Designing an antibody Fv against a DUF1033 protein from Priestia koreensis

This site on the DUF1033 domain-containing protein of Priestia koreensis posed a problem of mixed chemistry. Acidic loops, lysine-bearing strands and aromatic side chains shared one surface, so a binder had to cover nonpolar groups while leaving the neighbouring charges either paired or wet.

The target sequence: MEKGWTIYVAKEDCEPWYFLSDWQDQITSELSFDEKEAALARYVELVNEYKAQYPESKHKNYSLYSFWNKDEEVYCEACEDYLQVFHSIRLQHDGELYDVQGDDQALQYIMQSVKN

The starting Fv: VH: QVQLVQSGAEVKKPGSSVKVSCKASGGSFNKYAIGWVRQAPGQGLEWVGSVIPLYGITNYARKFQGRVTITADKSSNIAYMELTSLRFEDTAVYYCARTPFSFVYSAGSSDEDYTIVWGQGTTVTVSS VL: QSALTQPPSASGSPGQSVTISCTGTYNDVDFWDDVSWYQQHAGKVPKLMIFEASKRPSGVPDRFSGSKSGNTASLTVSGLQAEDEADYYCSSYDINDNQLVFGGGTKLTVL

Co-folded model of the target and the binder:
Amino acid sequence: MEKGWTIYVAKEDCEPWYFLSDWQDQITSELSFDEKEAALARYVELVNEYKAQYPESKHKNYSLYSFWNKDEEVYCEACEDYLQVFHSIRLQHDGELYDVQGDDQALQYIMQSVKN
Amino acid sequence: QVQLVQSGAEVKKPGSSVKVSCKASGGSFNKYAIGWVRQAPGQGLEWVGSVIPLYGITNYARKFQGRVTITADKSSNIAYMELTSLRFEDTAVYYCARTPFSFVYSAGSSDEDYTIVWGQGTTVTVSS
Amino acid sequence: QSALTQPPSASGSPGQSVTISCTGTYNDVDFWDDVSWYQQHAGKVPKLMIFEASKRPSGVPDRFSGSKSGNTASLTVSGLQAEDEADYYCSSYDINDNQLVFGGGTKLTVL
Repeated sequence: MEKGWTIYVAKEDCEPWYFLSDWQDQITSELSFDEKEAALARYVELVNEYKAQYPESKHKNYSLYSFWNKDEEVYCEACEDYLQVFHSIRLQHDGELYDVQGDDQALQYIMQSVKN
Repeated sequence: QVQLVQSGAEVKKPGSSVKVSCKASGGSFNKYAIGWVRQAPGQGLEWVGSVIPLYGITNYARKFQGRVTITADKSSNIAYMELTSLRFEDTAVYYCARTPFSFVYSAGSSDEDYTIVWGQGTTVTVSS
Repeated sequence: QSALTQPPSASGSPGQSVTISCTGTYNDVDFWDDVSWYQQHAGKVPKLMIFEASKRPSGVPDRFSGSKSGNTASLTVSGLQAEDEADYYCSSYDINDNQLVFGGGTKLTVL
């Protein structure tokens, strides 16, 4: 069982909340932290960096962000068409997505610190 | 123009099974979800389940868990819904629908009309 | 019973506005952001009227509008016409449980 705080950055051809069986193979960056406050600060910093880089974004439960540019696509042979490329940032604690909505301090910090 | 054509009406006895097909013509369903929705006579719409053929992801309504199997053949563009242990209350019109599996792909694209394509419906009657 | 509650019926006279509500206990903002509304005339397949809470597909008149506030989505039909007489269903996808949810439906009568 993994312990502590982890931030994953991934590049996928579907929205990250589908949790495809191979999603971990798509991780491009992994950051580990012992302390919650350091993890939250880095998480918000990354989310804001990606918001500045990508024109489109959406989140689920504040612990999982997806970012995309409509011009960034990948060819899907099975579809005979292109799929949208998504960049995701995930905040995990002890190997699971962090329940930000159950943590009023984290929720308020993220809501106040993530740019609109 | 994409069309979904479903198999014909079925009359079944209680305890038997039915397998309804849904074929896409004029387009692929591989980057979409294929959903199954039923409507009993005089009743509302009820979700049965769905499949995302590209990834083989299936989801079933809790009511049908254990009795329904939804599959898709990516090469033929045919989806199937099989319902087992049929009961009188399973009498309904069963629709397939091609829907977005990703909100982004359907909304905001250059072909950006968020479009649901419905099959014509398959009447399944369970009678003794 | 459906987890999305709609009034069983609604009515209005031609030219009036009618609002149909869709209420539930889902607290996820994305659930309410992704509400769809369907129109179904008797004997016909459903037709999508609203998606993503407030967007209209091509070919849907702008007298159909959608909104949300808190745990309620609403469909408003303004300038009511006889052909608007139909059943209306709200729907959304609960991604946390992977369940598509329909409201129980509202029969709209044009008087």

The effects below, structures and outcomes alike, came from computation and remain unverified by experiment. Numbering is sequential along each chain, and residues without a VH or VL label belong to the target. Each step was compared with the parent sequence, meaning the best design up to that point.

In the first step, VH N30D+K31Y was predicted to bind far more weakly. In CDR-H1, VH Asn30 had hydrogen-bonded to the Ala78 backbone and rested against Cys79. VH Lys31 had formed a salt bridge with Asp81, bonded to the Tyr82 backbone and touched Leu83. The variant had no reliable bound arrangement. Removing a positive charge and adding a negative one near Asp81 was a plausible cause, though the two effects could not be separated.

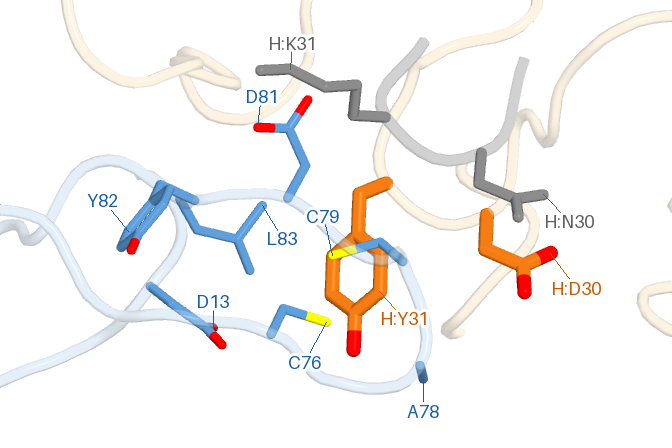
VH N30D+K31Y near Ala78, Cys79 and Asp81, with old side chains gray, new ones orange and target residues blue. These views use one predicted model apiece and draw its polar contacts as dashes; the description keeps to bonds found in a majority of the models.

VH Y55M + VL D34L was expected to reduce affinity sharply. VH Tyr55, in CDR-H2, had hydrogen-bonded to the side chain and backbone of Asp13 while lying against Cys14 and Leu20. VL Asp34, in CDR-L1, had paired with Lys58. Neither nonpolar replacement could supply those polar bonds, which may explain why no convincing complex emerged.

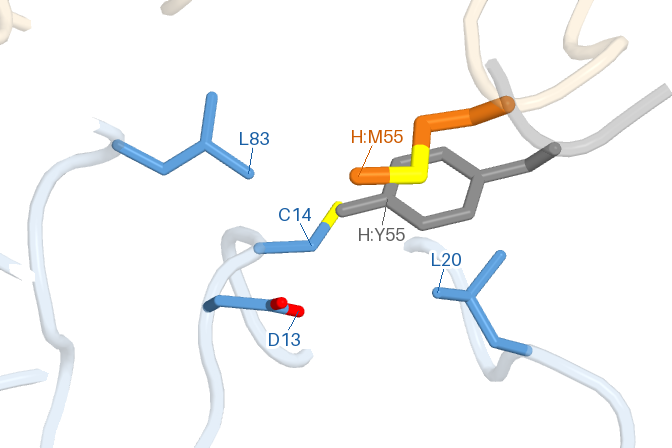
VH Y55M with Asp13, Cys14 and Leu20.

With VL D30G alone, the Fv was predicted to bind more weakly. The CDR-L1 aspartate had leaned on Lys60, whereas glycine made no lasting contact. The Fv shifted, gaining contacts with Trp17, Leu20 and Asp99 but losing CDR-H2 packing on Cys14, Tyr18 and Leu83. Glycine may have loosened the loop as well as removing an acid near a lysine.

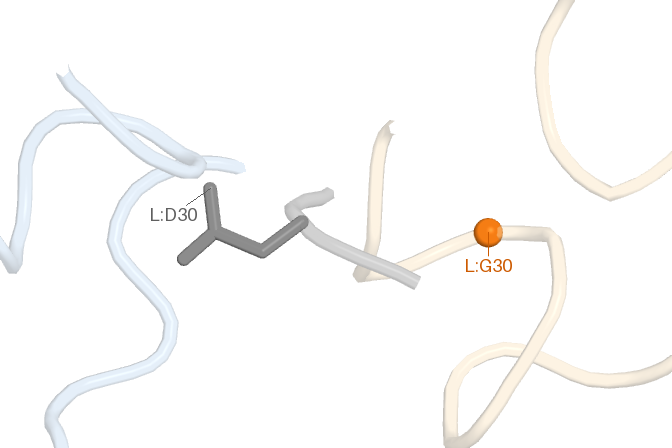
VL D30G, with the old binder overlaid on the new pose.

VH Y55H+Y105R left predicted affinity about the same. VH His55 kept a hydrogen bond to Asp13 and the contact with Leu20, suggesting that a smaller polar ring could do much of the tyrosine's job. In CDR-H3, VH Tyr105 had made no regular contact, and arginine only grazed Lys70 and Gln84 as the Fv repositioned.

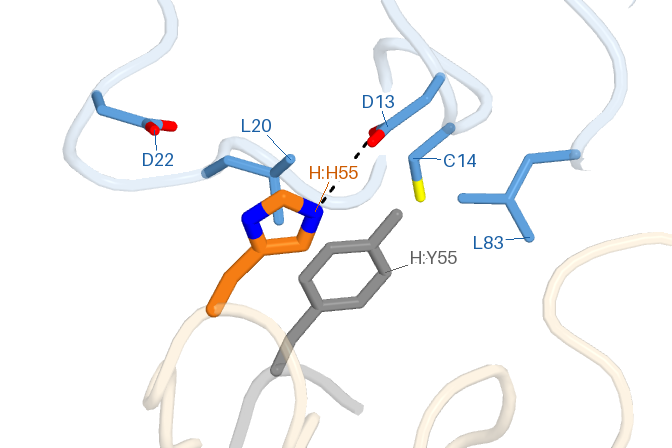
VH Y55H with Asp13, Cys14, Leu20 and Asp22.

The next step, VH S102G+Y105R, was also expected to bind about as well as the parent sequence. Glycine gave up the hydrogen bond from VH Ser102 to Glu15, while VH Arg105 now lay against Trp68. Either that bond was worth little or the new contact made up for it.

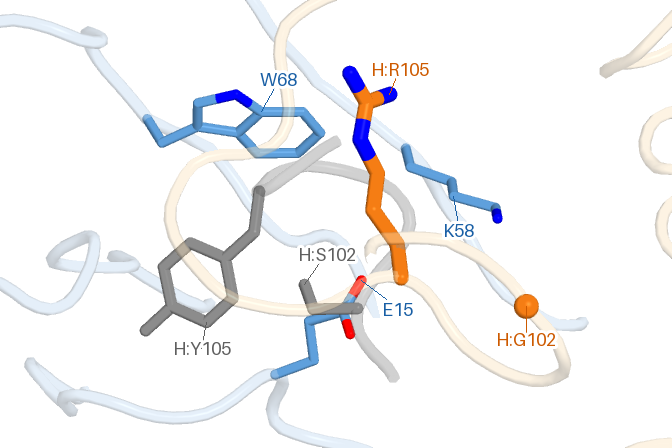
VH S102G+Y105R near Glu15, Lys58 and Trp68, with the old binder overlaid on the new pose.

For VH V104L, no real change in affinity was predicted. The CDR-H3 valine had only brushed Glu15, and leucine found no stable partner in the shifted complex. Extra hydrophobic bulk apparently offered nothing without a surface to cover.

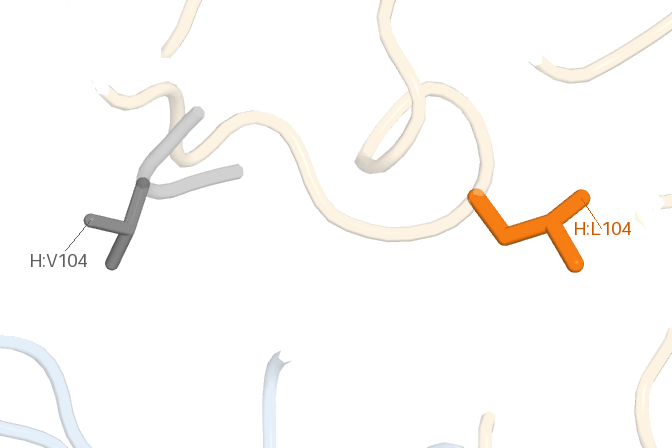
VH V104L, with the old binder overlaid on the new pose.

VH Y105W + VL D28N was predicted to bind much more weakly, and its placement on the target became uncertain. VH Tyr105 had lacked a consistent contact and VL Asp28, in CDR-L1, had just skimmed Asn61, so the contacts did not explain the loss.

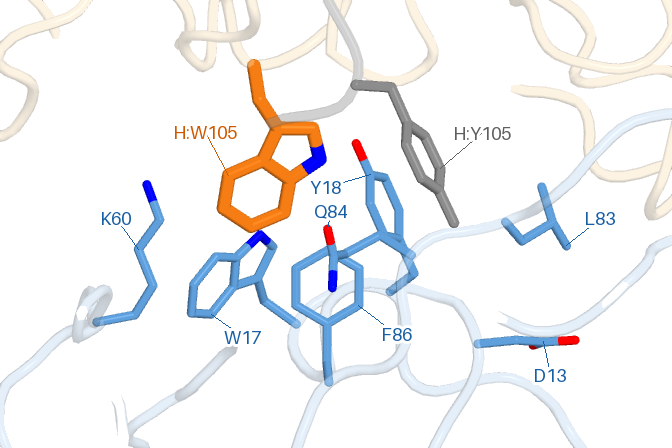
VH Y105W near Lys60, Gln84 and Phe86, with the variant overlaid on the earlier pose.

Combining VH S102T + VL D34A was expected to reduce affinity. Threonine touched Glu15 without the serine's hydrogen bond, and alanine abandoned the salt bridge to Lys58. VH Tyr105 gained Trp68, while VH Leu54 lost Leu83. Since the serine had already been replaced without net cost, the missing salt bridge was the likelier cause, though it was not tested alone.

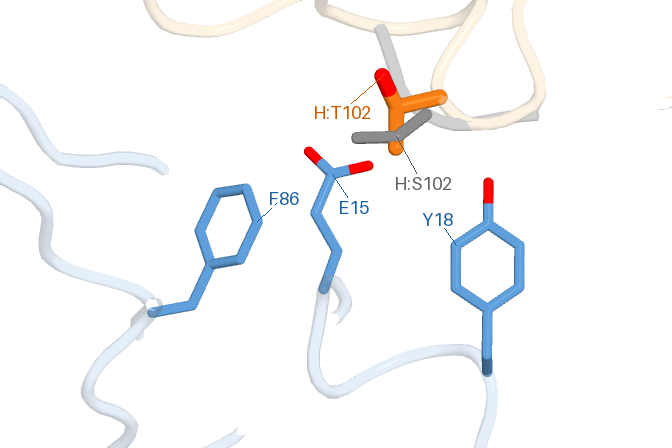
VH S102T with Glu15, Tyr18 and Phe86.

VH F103V made little difference to predicted binding. The CDR-H3 phenylalanine had scarcely reached Glu15, whereas valine bonded to it through its own backbone and nestled against Glu15, Trp68 and Phe86. A richer set of contacts did not by itself make a better design.

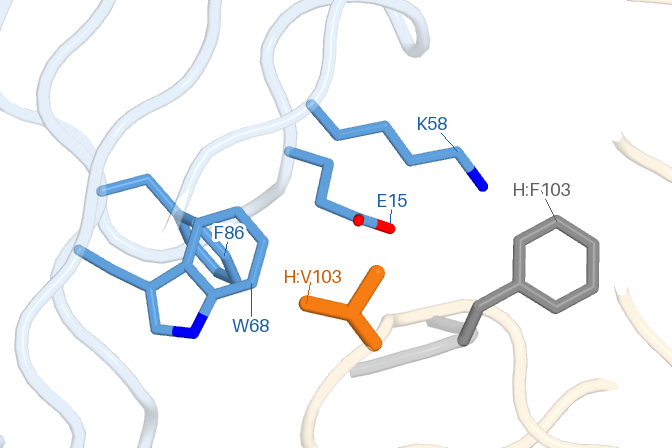
VH F103V with Glu15, Trp68 and Phe86.

VH F101R was predicted to bind more tightly. This CDR-H3 phenylalanine had made only glancing contact with Cys14 and Tyr18. Arginine formed a salt bridge with Glu15 and hydrogen bonds with the backbones of Asp13 and Tyr18, although VH Leu54 lost Leu83. A long, positive side chain rich in hydrogen-bond donors seemed to suit this acidic loop better than an underused ring. The variant became the parent sequence.

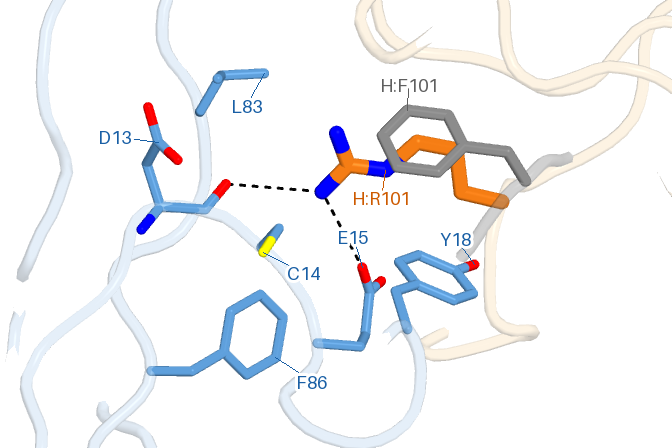
VH F101R with Asp13, Cys14, Glu15 and Tyr18.

On that background, VH K31N+Y55V was expected to reduce affinity severely. Asparagine lacked the charge and reach that VH Lys31 had offered Asp81, and valine could not bond to Asp13 as VH Tyr55 had. No dependable complex was found. Two polar anchors had probably gone at once, so neither mutation could take the blame alone.

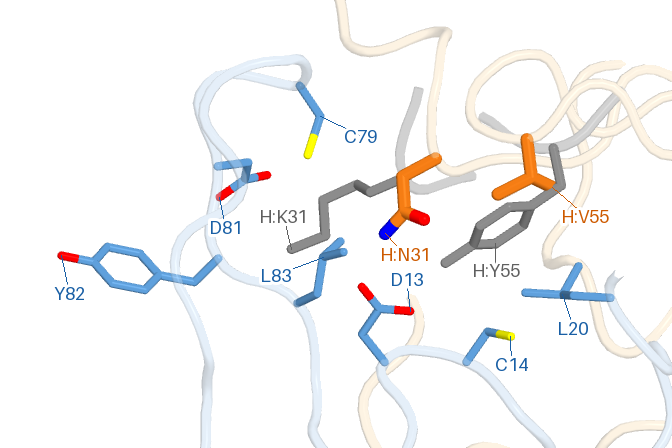
VH K31N+Y55V with Asp13, Leu20, Asp81 and Tyr82.

Predicted affinity stayed roughly level with VH S28Y + VL I95W. In CDR-L3, tryptophan kept the isoleucine's contact with Lys60 and added Trp17 and Tyr18. In CDR-H1, however, tyrosine lost the serine's contact with Cys79, and neighbouring residues lost packing on Ala78 and Cys79. The VH Ser102 bond to Glu15 also went. Gains and losses may have cancelled.

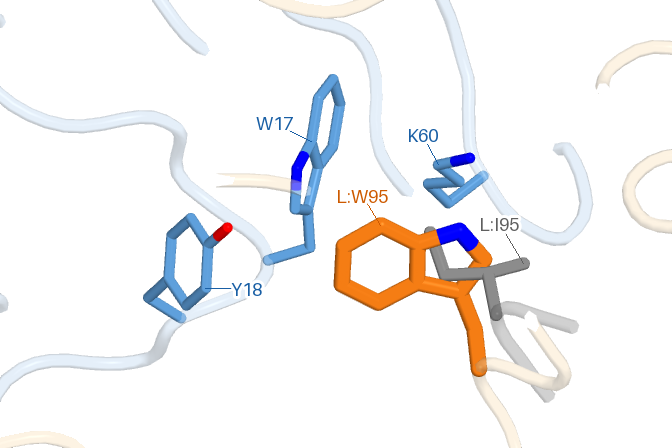
VL I95W with Trp17, Tyr18 and Lys60.

VH Y55K was predicted to bind about as tightly as the parent sequence. Lysine traded the tyrosine's hydrogen bonds and packing for salt bridges with Asp13 and Asp22. The Fv moved, bringing VH Arg101 to Asp13 and VL Glu52 to Lys58. This single mutation showed that the ring was dispensable in the model, perhaps because Asp13 still had a partner.

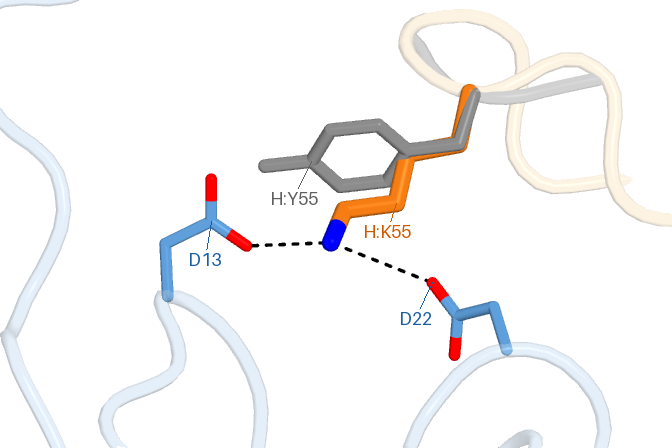
VH Y55K with Asp13 and Asp22, with the old binder overlaid on the new pose.

VL V29P+D30G was expected to enhance affinity. VL Val29 had made no sustained contact, but proline settled against Tyr62. VL Asp30 had by now only grazed His59, and the glycine backbone hydrogen-bonded to Lys60. CDR-H2 shifted, gaining packing on Asp13, Phe19 and Asp22 while giving up Cys14, Leu20 and Cys79. Rigid proline beside flexible glycine may have allowed a better-fitting turn. The same glycine had been unfavorable alone, but that was before VH F101R and proline was never tried by itself, so the credit belonged to the pair. Both mutations were kept.

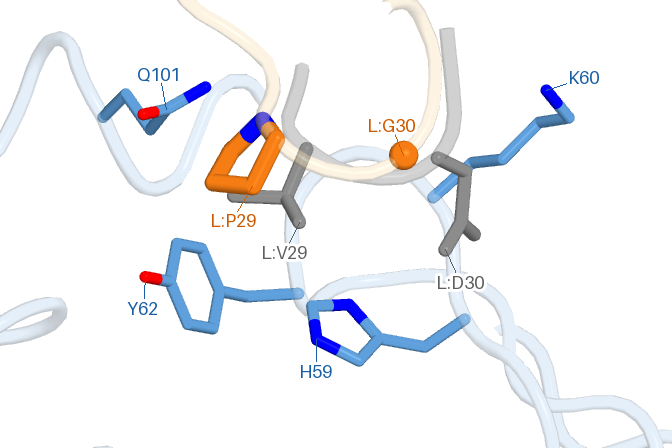
VL V29P+D30G with His59, Lys60 and Tyr62, with the old binder overlaid on the new pose.

The best design thus carried VH F101R + VL V29P+D30G. It was predicted to bind far more tightly than the starting Fv, with a confidently modelled interface.

Its sequence: VH: QVQLVQSGAEVKKPGSSVKVSCKASGGSFNKYAIGWVRQAPGQGLEWVGSVIPLYGITNYARKFQGRVTITADKSSNIAYMELTSLRFEDTAVYYCARTPRSFVYSAGSSDEDYTIVWGQGTTVTVSS VL: QSALTQPPSASGSPGQSVTISCTGTYNDPGFWDDVSWYQQHAGKVPKLMIFEASKRPSGVPDRFSGSKSGNTASLTVSGLQAEDEADYYCSSYDINDNQLVFGGGTKLTVL

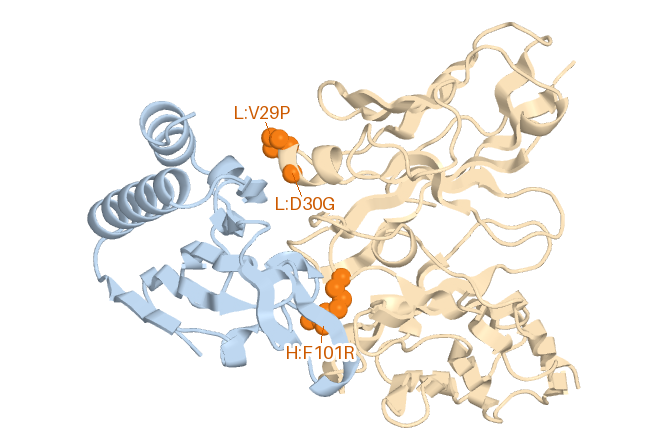
The whole final complex, with the target pale blue, the binder pale orange and side chains differing from the start as orange spheres.

Overall, the predictions favored matching each charged patch of the target. The acidic loop suited arginine at VH 101, which ended up paired with Asp13, and a hydrogen-bond donor at VH 55, whether tyrosine, histidine or lysine. VH Asn30 and VH Lys31 held the stretch from Ala78 to Leu83, including the salt bridge to Asp81. Lys58 and Lys60 suited an acid at VL 34, supported by VL Glu52 at Lys58, while proline and glycine at VL 29 and 30 fitted against Tyr62 and Lys60. Nonpolar cover came from VH Ile52 and VH Ile57 around Phe19, VH Val104 at Trp68 and Phe86, and VL Tyr93 and VL Ile95 at Trp17.

The predictions argued against uncharged replacements at VH 31 or VL 34 and nonpolar ones at VH 55, although that evidence came entirely from paired mutations. They also disfavored VL D30G by itself on the starting Fv and the combination VH Y105W + VL D28N. Adding bulk or contacts was no guarantee of progress, and the clearest single gain came from giving an acidic loop a positive, hydrogen-bonding partner.